# Mutating a nanobody against a Txe/YoeB toxin

The target was a Txe/YoeB family addiction module toxin from the Burkholderia cepacia complex: MARGVLFSPIAWDEYLEWVGDTAAFEKINRMLSECRRDPMKGTGSPEILRHMKPYMSRRITQKHRIVYGATAENILVVRCKDHYGDK

The starting binder was a nanobody (VHH): DVQLVESGGGLVNPGGSLRLSCAASGRTFSSLTLGWFRQAPGKEREFVVAIDWFGGTFDAVSLEGRFTISRDNAKNTVYLQINSLRPEDTAVYYCASARGNYVRNPGDPSDYDYWGQGTLVTVSS

Residues are numbered sequentially along each chain, not by an antibody scheme. All structures and outcomes here were computed, and none was tested experimentally.

The site spanned a target loop carrying His51, Met52, Lys53 and Tyr55, strand residues including Leu6, Leu76, Val78 and Arg79, and Ser8 with the helical Pro9 and Ile10. The nanobody's CDR2 lay along the loop, with its Thr57 and Asp59 making backbone hydrogen bonds to target Lys53 and His51, respectively. Its CDR3 reached the helix through Tyr102 and Arg104.

Each variant was built on the best design so far, the incumbent, and compared with it.

## Trp53Thr + Val103Pro

Trp53Thr + Val103Pro was predicted to bind more tightly and became the incumbent. Binder position 53 had no consistent target contact before or after, and position 103 only grazed target Ile10 in both designs. Nearby, binder Tyr102 lost its contact with target Pro9.

These contacts do not explain the gain. Proline may have stiffened CDR3, but neither mutation was tested alone.

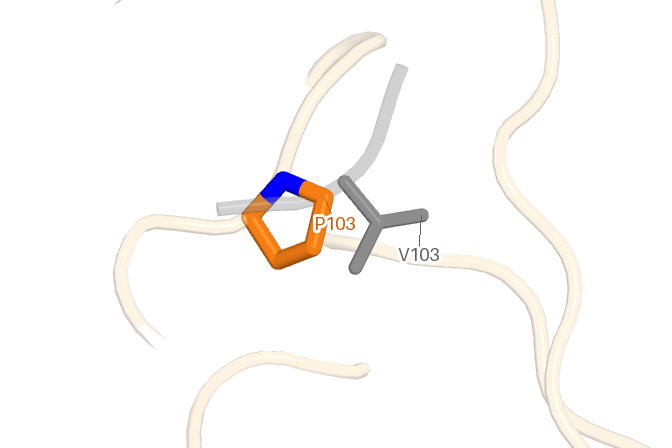
Val103Pro, with the old side chain in gray and the new in orange; target residues, blue in close-ups, are too distant to appear here. The close-ups each come from a single predicted structure, whose polar contacts are dashed; only those that persist from model to model count as bonds in the text.

## Gly55Tyr + Phe58Ala

Gly55Tyr + Phe58Ala came out far behind in the prediction. In the incumbent, binder Gly55 brushed target Lys53, and binder Phe58 rested against target Met52. The variant could not be placed reliably on the toxin. Removing the ring may have cost hydrophobic packing, while replacing a flexible glycine may have strained CDR2.

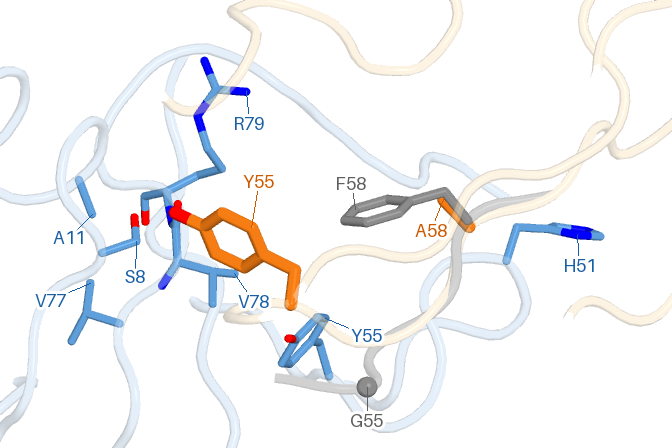
Gly55Tyr + Phe58Ala overlaid on the incumbent's pose, with target residues including His51, Tyr55 and Val78.

## Phe54Ile + Arg104Leu

The calculation strongly disfavored Phe54Ile + Arg104Leu. Binder Phe54 had lain against target Leu76 and Val78, while binder Arg104 had touched target Ile10 and made a backbone hydrogen bond to target Arg79. No dependable pose emerged. Both replacements were hydrophobic, which suggests that greasiness alone was not enough.

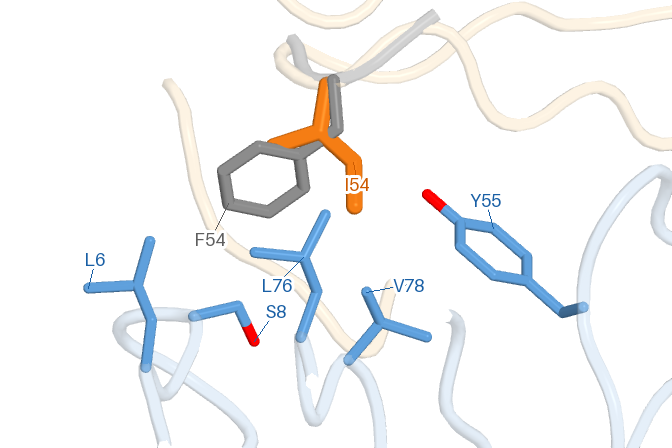
Phe54Ile superimposed on the incumbent's pose, near target Leu6, Leu76 and Val78.

## Tyr102Met + Arg104Phe

Predicted binding was much weaker with Tyr102Met + Arg104Phe. Binder Tyr102 had covered target Ser8, Ile10 and Val78, with binder Arg104 also leaning on Ile10. The new arrangement was uncertain. A flexible methionine may have been a poor substitute for a flat ring, though either mutation could have been responsible.

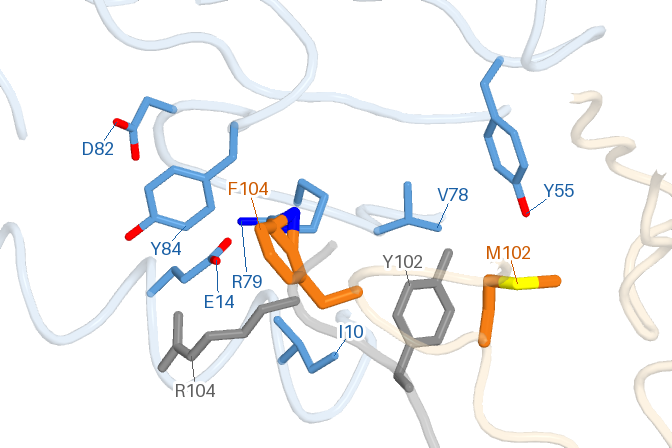
Tyr102Met + Arg104Phe, with target residues including Ile10, Val78 and Arg79.

## Tyr102Trp

Tyr102Trp was expected to enhance affinity and was carried forward. Like the tyrosine, the tryptophan contacted target Ser8 and Val78, but it traded target Ile10 for Leu6 and Leu76 and added a hydrogen bond to target Tyr55. Binder Arg104 lost its backbone hydrogen bond to target Arg79.

Tryptophan offers a broader ring system with an NH donor, and it probably covered the hydrophobic strand residues more fully.

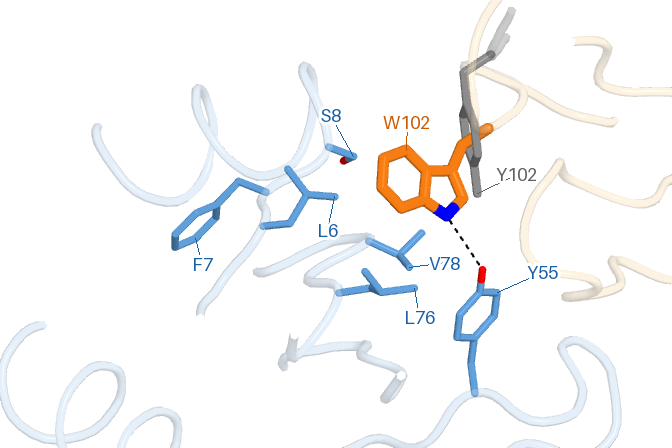
Tyr102Trp, with the old binder laid onto the new pose, beside target Leu6, Ser8, Tyr55, Leu76 and Val78.

## Phe58Ser + Asp59Val

Phe58Ser + Asp59Val was predicted to bind far more weakly. Binder Phe58 had sat against target Met52 and Tyr55, and binder Asp59 had held target His51 through packing and a backbone hydrogen bond. The variant had no trustworthy pose. Valine can in principle make the same backbone bond, so the missing ring is a plausible cause, but the two effects were not separated.

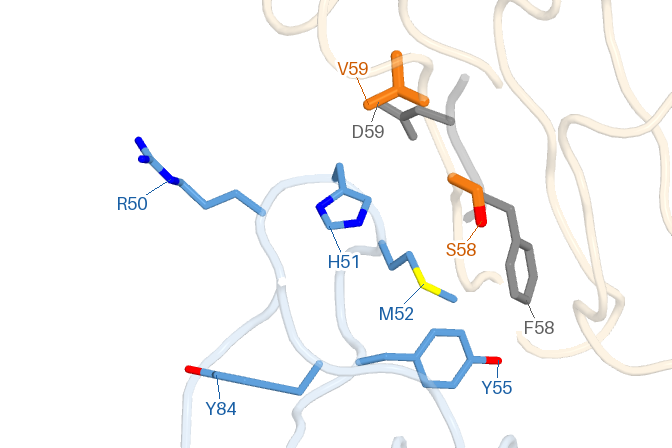
Phe58Ser + Asp59Val, near target His51, Met52 and Tyr55.

## Gly100Ser

Gly100Ser fell far behind in the prediction. Neither residue made a lasting target contact, yet binder Trp102 lost its hydrogen bond to target Tyr55 and its contact with target Leu76, picking up target Pro9 instead. The effect was probably indirect: glycine permits backbone angles that serine resists, and CDR3 may have needed that freedom.

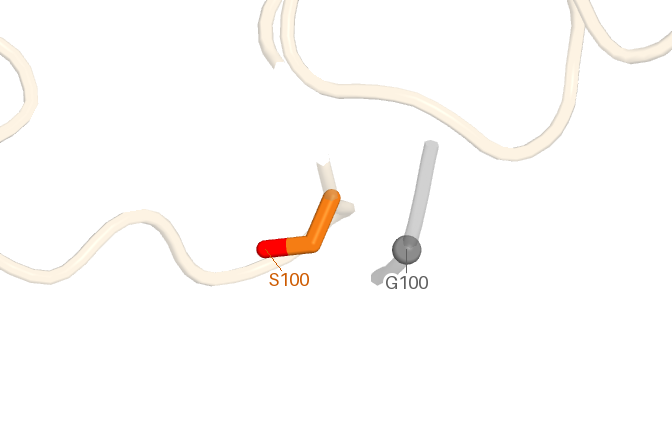
Gly100Ser, with no target residue near enough to be drawn.

## Thr57Tyr + Trp102Leu

Thr57Tyr + Trp102Leu was expected to reduce affinity sharply. Binder Thr57 had hydrogen-bonded to the backbone of target Lys53 through both its main chain and its side chain, while binder Trp102 had spanned target Leu6, Ser8, Leu76 and Val78. The variant's placement was unresolved. Leucine may have been too small for that patch, and tyrosine was unlikely to put its hydroxyl where threonine's had been.

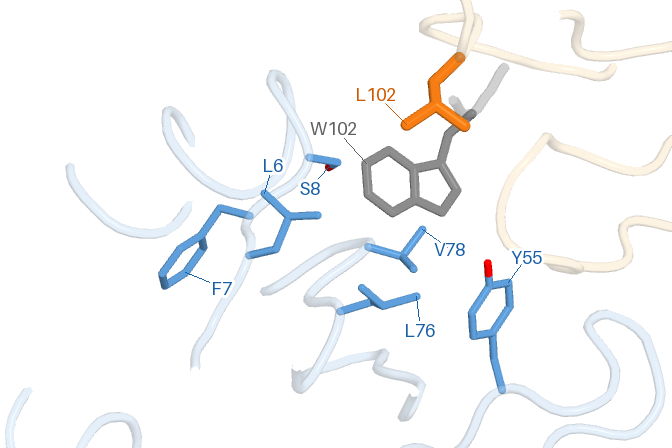
Trp102Leu overlaid on the incumbent's pose, with target Leu6, Ser8, Tyr55, Leu76 and Val78.

## Phe54His

Predicted binding was weaker with Phe54His. Both rings rested on target Leu76, so no lost contact accounted for the decline. Histidine is flat but smaller and more polar than phenylalanine, which may have made it a poorer partner for leucine.

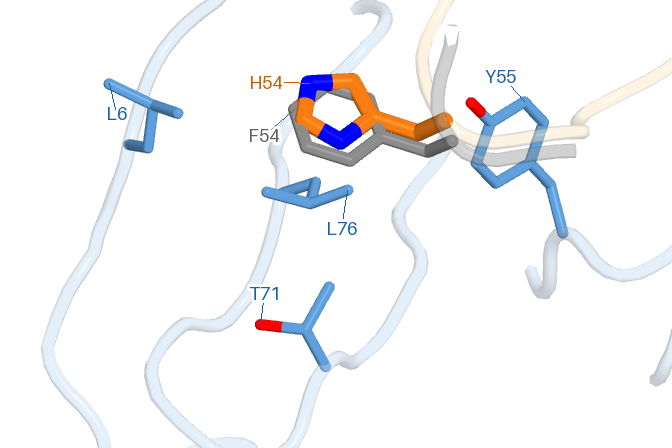
Phe54His beside target Leu6, Tyr55, Thr71 and Leu76.

## Phe58Ala

Phe58Ala, this time alone, was strongly disfavored by the calculation. Where the ring had pressed against target Met52 and Tyr55, alanine only skimmed target His51 and Met52. Binder Trp102 also lost target Leu76, and its hydrogen bond to target Tyr55 gave way to packing. A methyl group apparently could not fill the ring's place against the target loop.

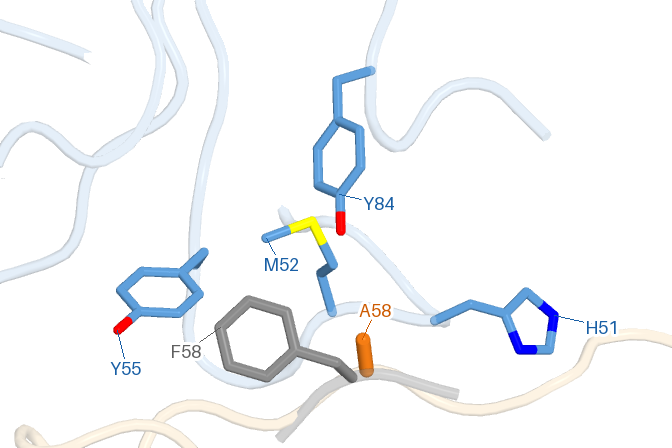
Phe58Ala with target His51, Met52, Tyr55 and Tyr84.

## Asp52Pro

Asp52Pro was predicted to bind much more weakly. Binder Asp52 had hydrogen-bonded to target Tyr55, and no reliable complex was found after the swap. Proline has no side-chain acceptor and also restricts the backbone, so either property could have mattered.

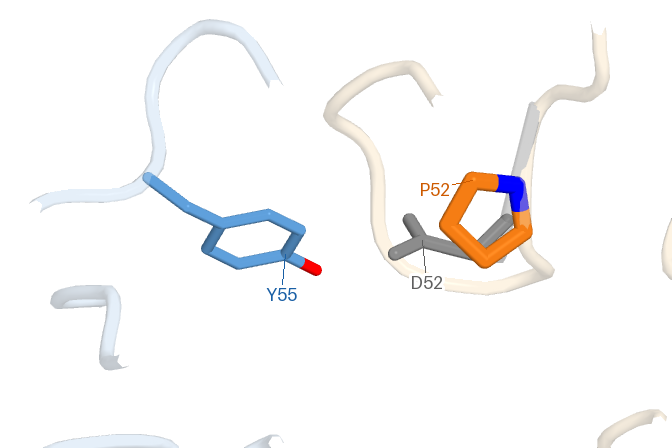
Asp52Pro laid onto the incumbent's pose, next to target Tyr55.

## Asp52Ala

Asp52Ala also came out far behind in the prediction, again without a settled pose. Alanine is much easier on a backbone than proline, but its side chain is equally unable to hydrogen-bond to target Tyr55. Together, the two variants pointed to the loss of the binder's carboxylate as the likely problem.

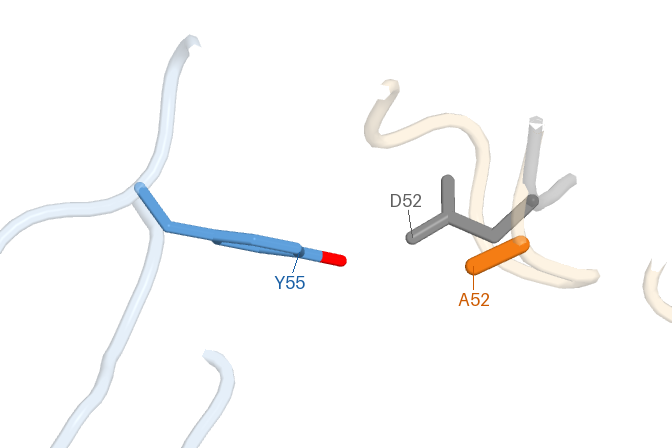
Asp52Ala next to target Tyr55.

## Phe54Ile + Arg104Glu

With Phe54Ile + Arg104Glu, predicted binding was far weaker. The incumbent's Phe54 and Arg104 had touched target Leu76 and Ile10, respectively, while the variant's contacts could not be assigned with confidence. Glutamate might seem a good neighbor for the target's positive Arg79, but any such benefit did not rescue this pair.

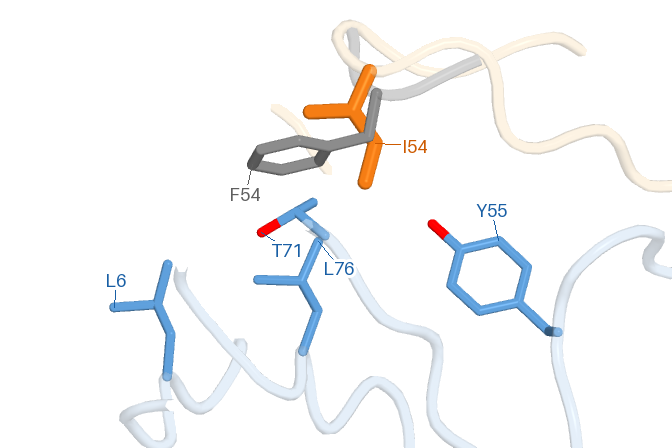
Phe54Ile with target Leu6, Tyr55, Thr71 and Leu76.

## Trp102Phe

The calculation heavily disfavored Trp102Phe. The smaller ring kept target Val78 but left Leu6, Ser8 and Leu76 for the target's Met52, Tyr55 and Arg79, and the hydrogen bond to Tyr55 disappeared. Binder Phe58 lost contact with target Tyr55, although binder Arg104 regained its backbone bond to target Arg79.

Aromatic character alone seemed insufficient. Tryptophan's reach toward target Ser8 may have been part of its advantage.

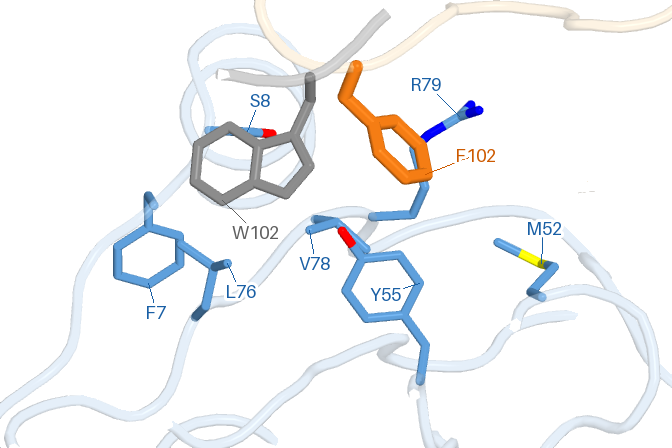
Trp102Phe among target Ser8, Met52, Tyr55, Leu76, Val78 and Arg79.

## Phe54Thr

Phe54Thr was expected to reduce affinity greatly. The binder's ring had rested on target Leu76, and the threonine variant found no convincing pose. Since histidine had cost less in the prediction, this position seemed to prefer a flat ring, ideally a nonpolar one, over a short, branched side chain.

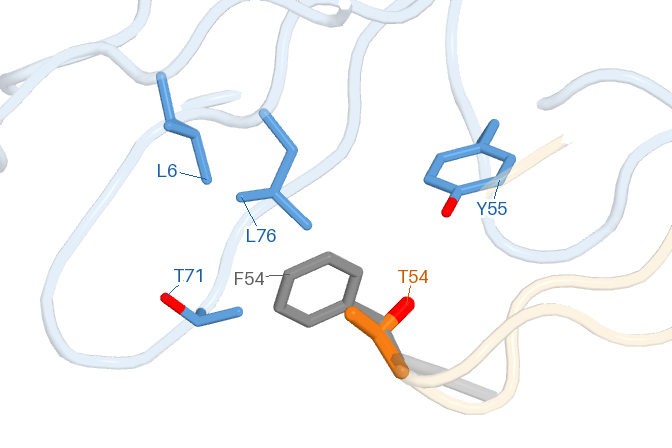
Phe54Thr superimposed on the incumbent's pose, with target Leu6, Tyr55, Thr71 and Leu76.

## Thr33Phe + Phe58Tyr

Thr33Phe + Phe58Tyr came out ahead in the prediction and became the incumbent. Binder position 33, in CDR1, had no persistent target contact in either form. Binder Tyr58 kept a ring against target Met52 but no longer leaned on target Tyr55. Meanwhile, binder Phe54 gained target Leu6, Ser8 and Val78.

In exchange, binder Thr57 lost its side-chain hydrogen bond to target Lys53, and binder Trp102 gave up target Leu76 and its hydrogen bond to target Tyr55. The broader packing of Phe54 may have outweighed these losses, but neither mutation can be credited individually.

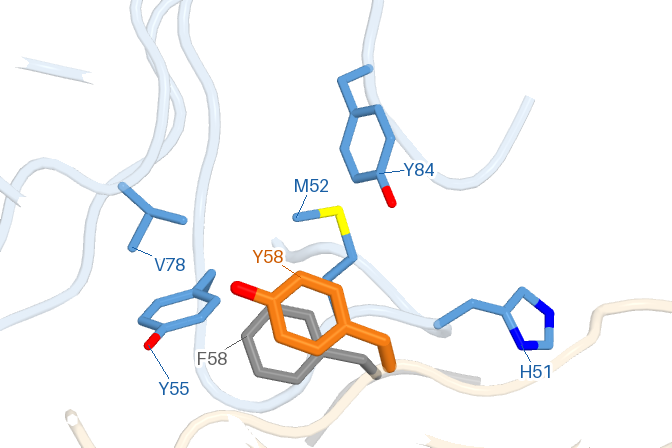
Phe58Tyr near target His51, Met52, Tyr55, Val78 and Tyr84.

## Asp52Phe + Tyr58Ile

Asp52Phe + Tyr58Ile was predicted to bind far more weakly. It removed both the aspartate that had touched and hydrogen-bonded to target Tyr55 and the ring that had covered target Met52. No reliable binding mode remained. The result fitted earlier losses at both binder positions, without showing which mattered more.

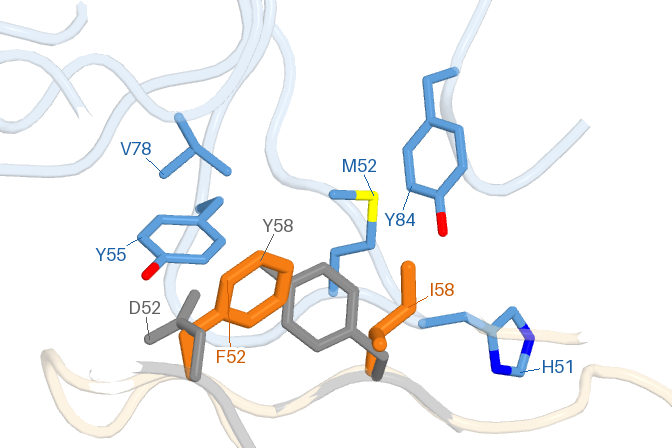
Asp52Phe + Tyr58Ile overlaid on the incumbent's pose, with target residues including His51, Met52 and Tyr55.

## The final design

The best design carried Thr33Phe + Trp53Thr + Phe58Tyr + Tyr102Trp + Val103Pro. It came out far ahead of the starting nanobody in the prediction, with a confidently modelled interface.

Its sequence was: DVQLVESGGGLVNPGGSLRLSCAASGRTFSSLFLGWFRQAPGKEREFVVAIDTFGGTYDAVSLEGRFTISRDNAKNTVYLQINSLRPEDTAVYYCASARGNWPRNPGDPSDYDYWGQGTLVTVSS

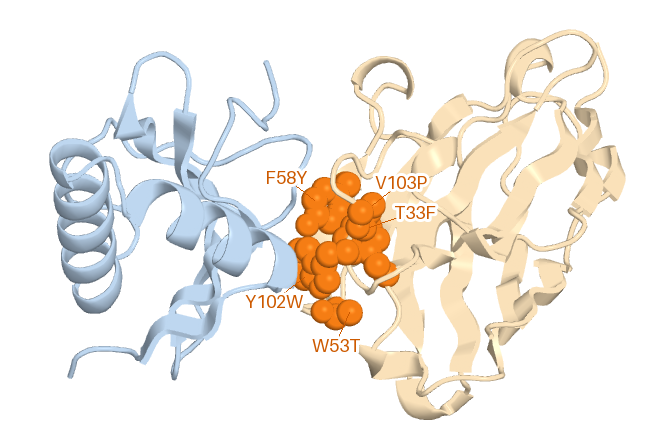
The final complex, with the target in pale blue, the binder in pale orange and side chains that differ from the start as orange spheres.

## What this target wants from a binder

Along the target loop, the predictions favored aspartate at binder position 52, hydrogen-bonded to target Tyr55, and phenylalanine or tyrosine at 58, against target Met52. Backbone hydrogen bonds from binder Thr57 and Asp59 to target Lys53 and His51 persisted in the final design, as did binder Val61 against His51, though their contributions were never isolated.

Over the hydrophobic strands and adjoining helix, the calculation favored large rings. Binder Phe54 finished on target Leu6, Ser8, Leu76 and Val78, and binder Trp102 on target Ser8, Pro9, Ile10 and Val78. The tryptophan's hydrogen bond was absent by then, suggesting that its breadth mattered more. Binder Arg104 stayed against target Ile10 despite the like charge of nearby target Arg79. Every variant replacing it was disfavored, but each carried a second mutation.

The predictions argued against removing the carboxylate at binder position 52, shrinking the rings at 54, 58 or 102, or putting serine in place of Gly100. That glycine had no stable contact with the toxin, so residues that shape the binding loops probably deserve as much care as those that touch the target.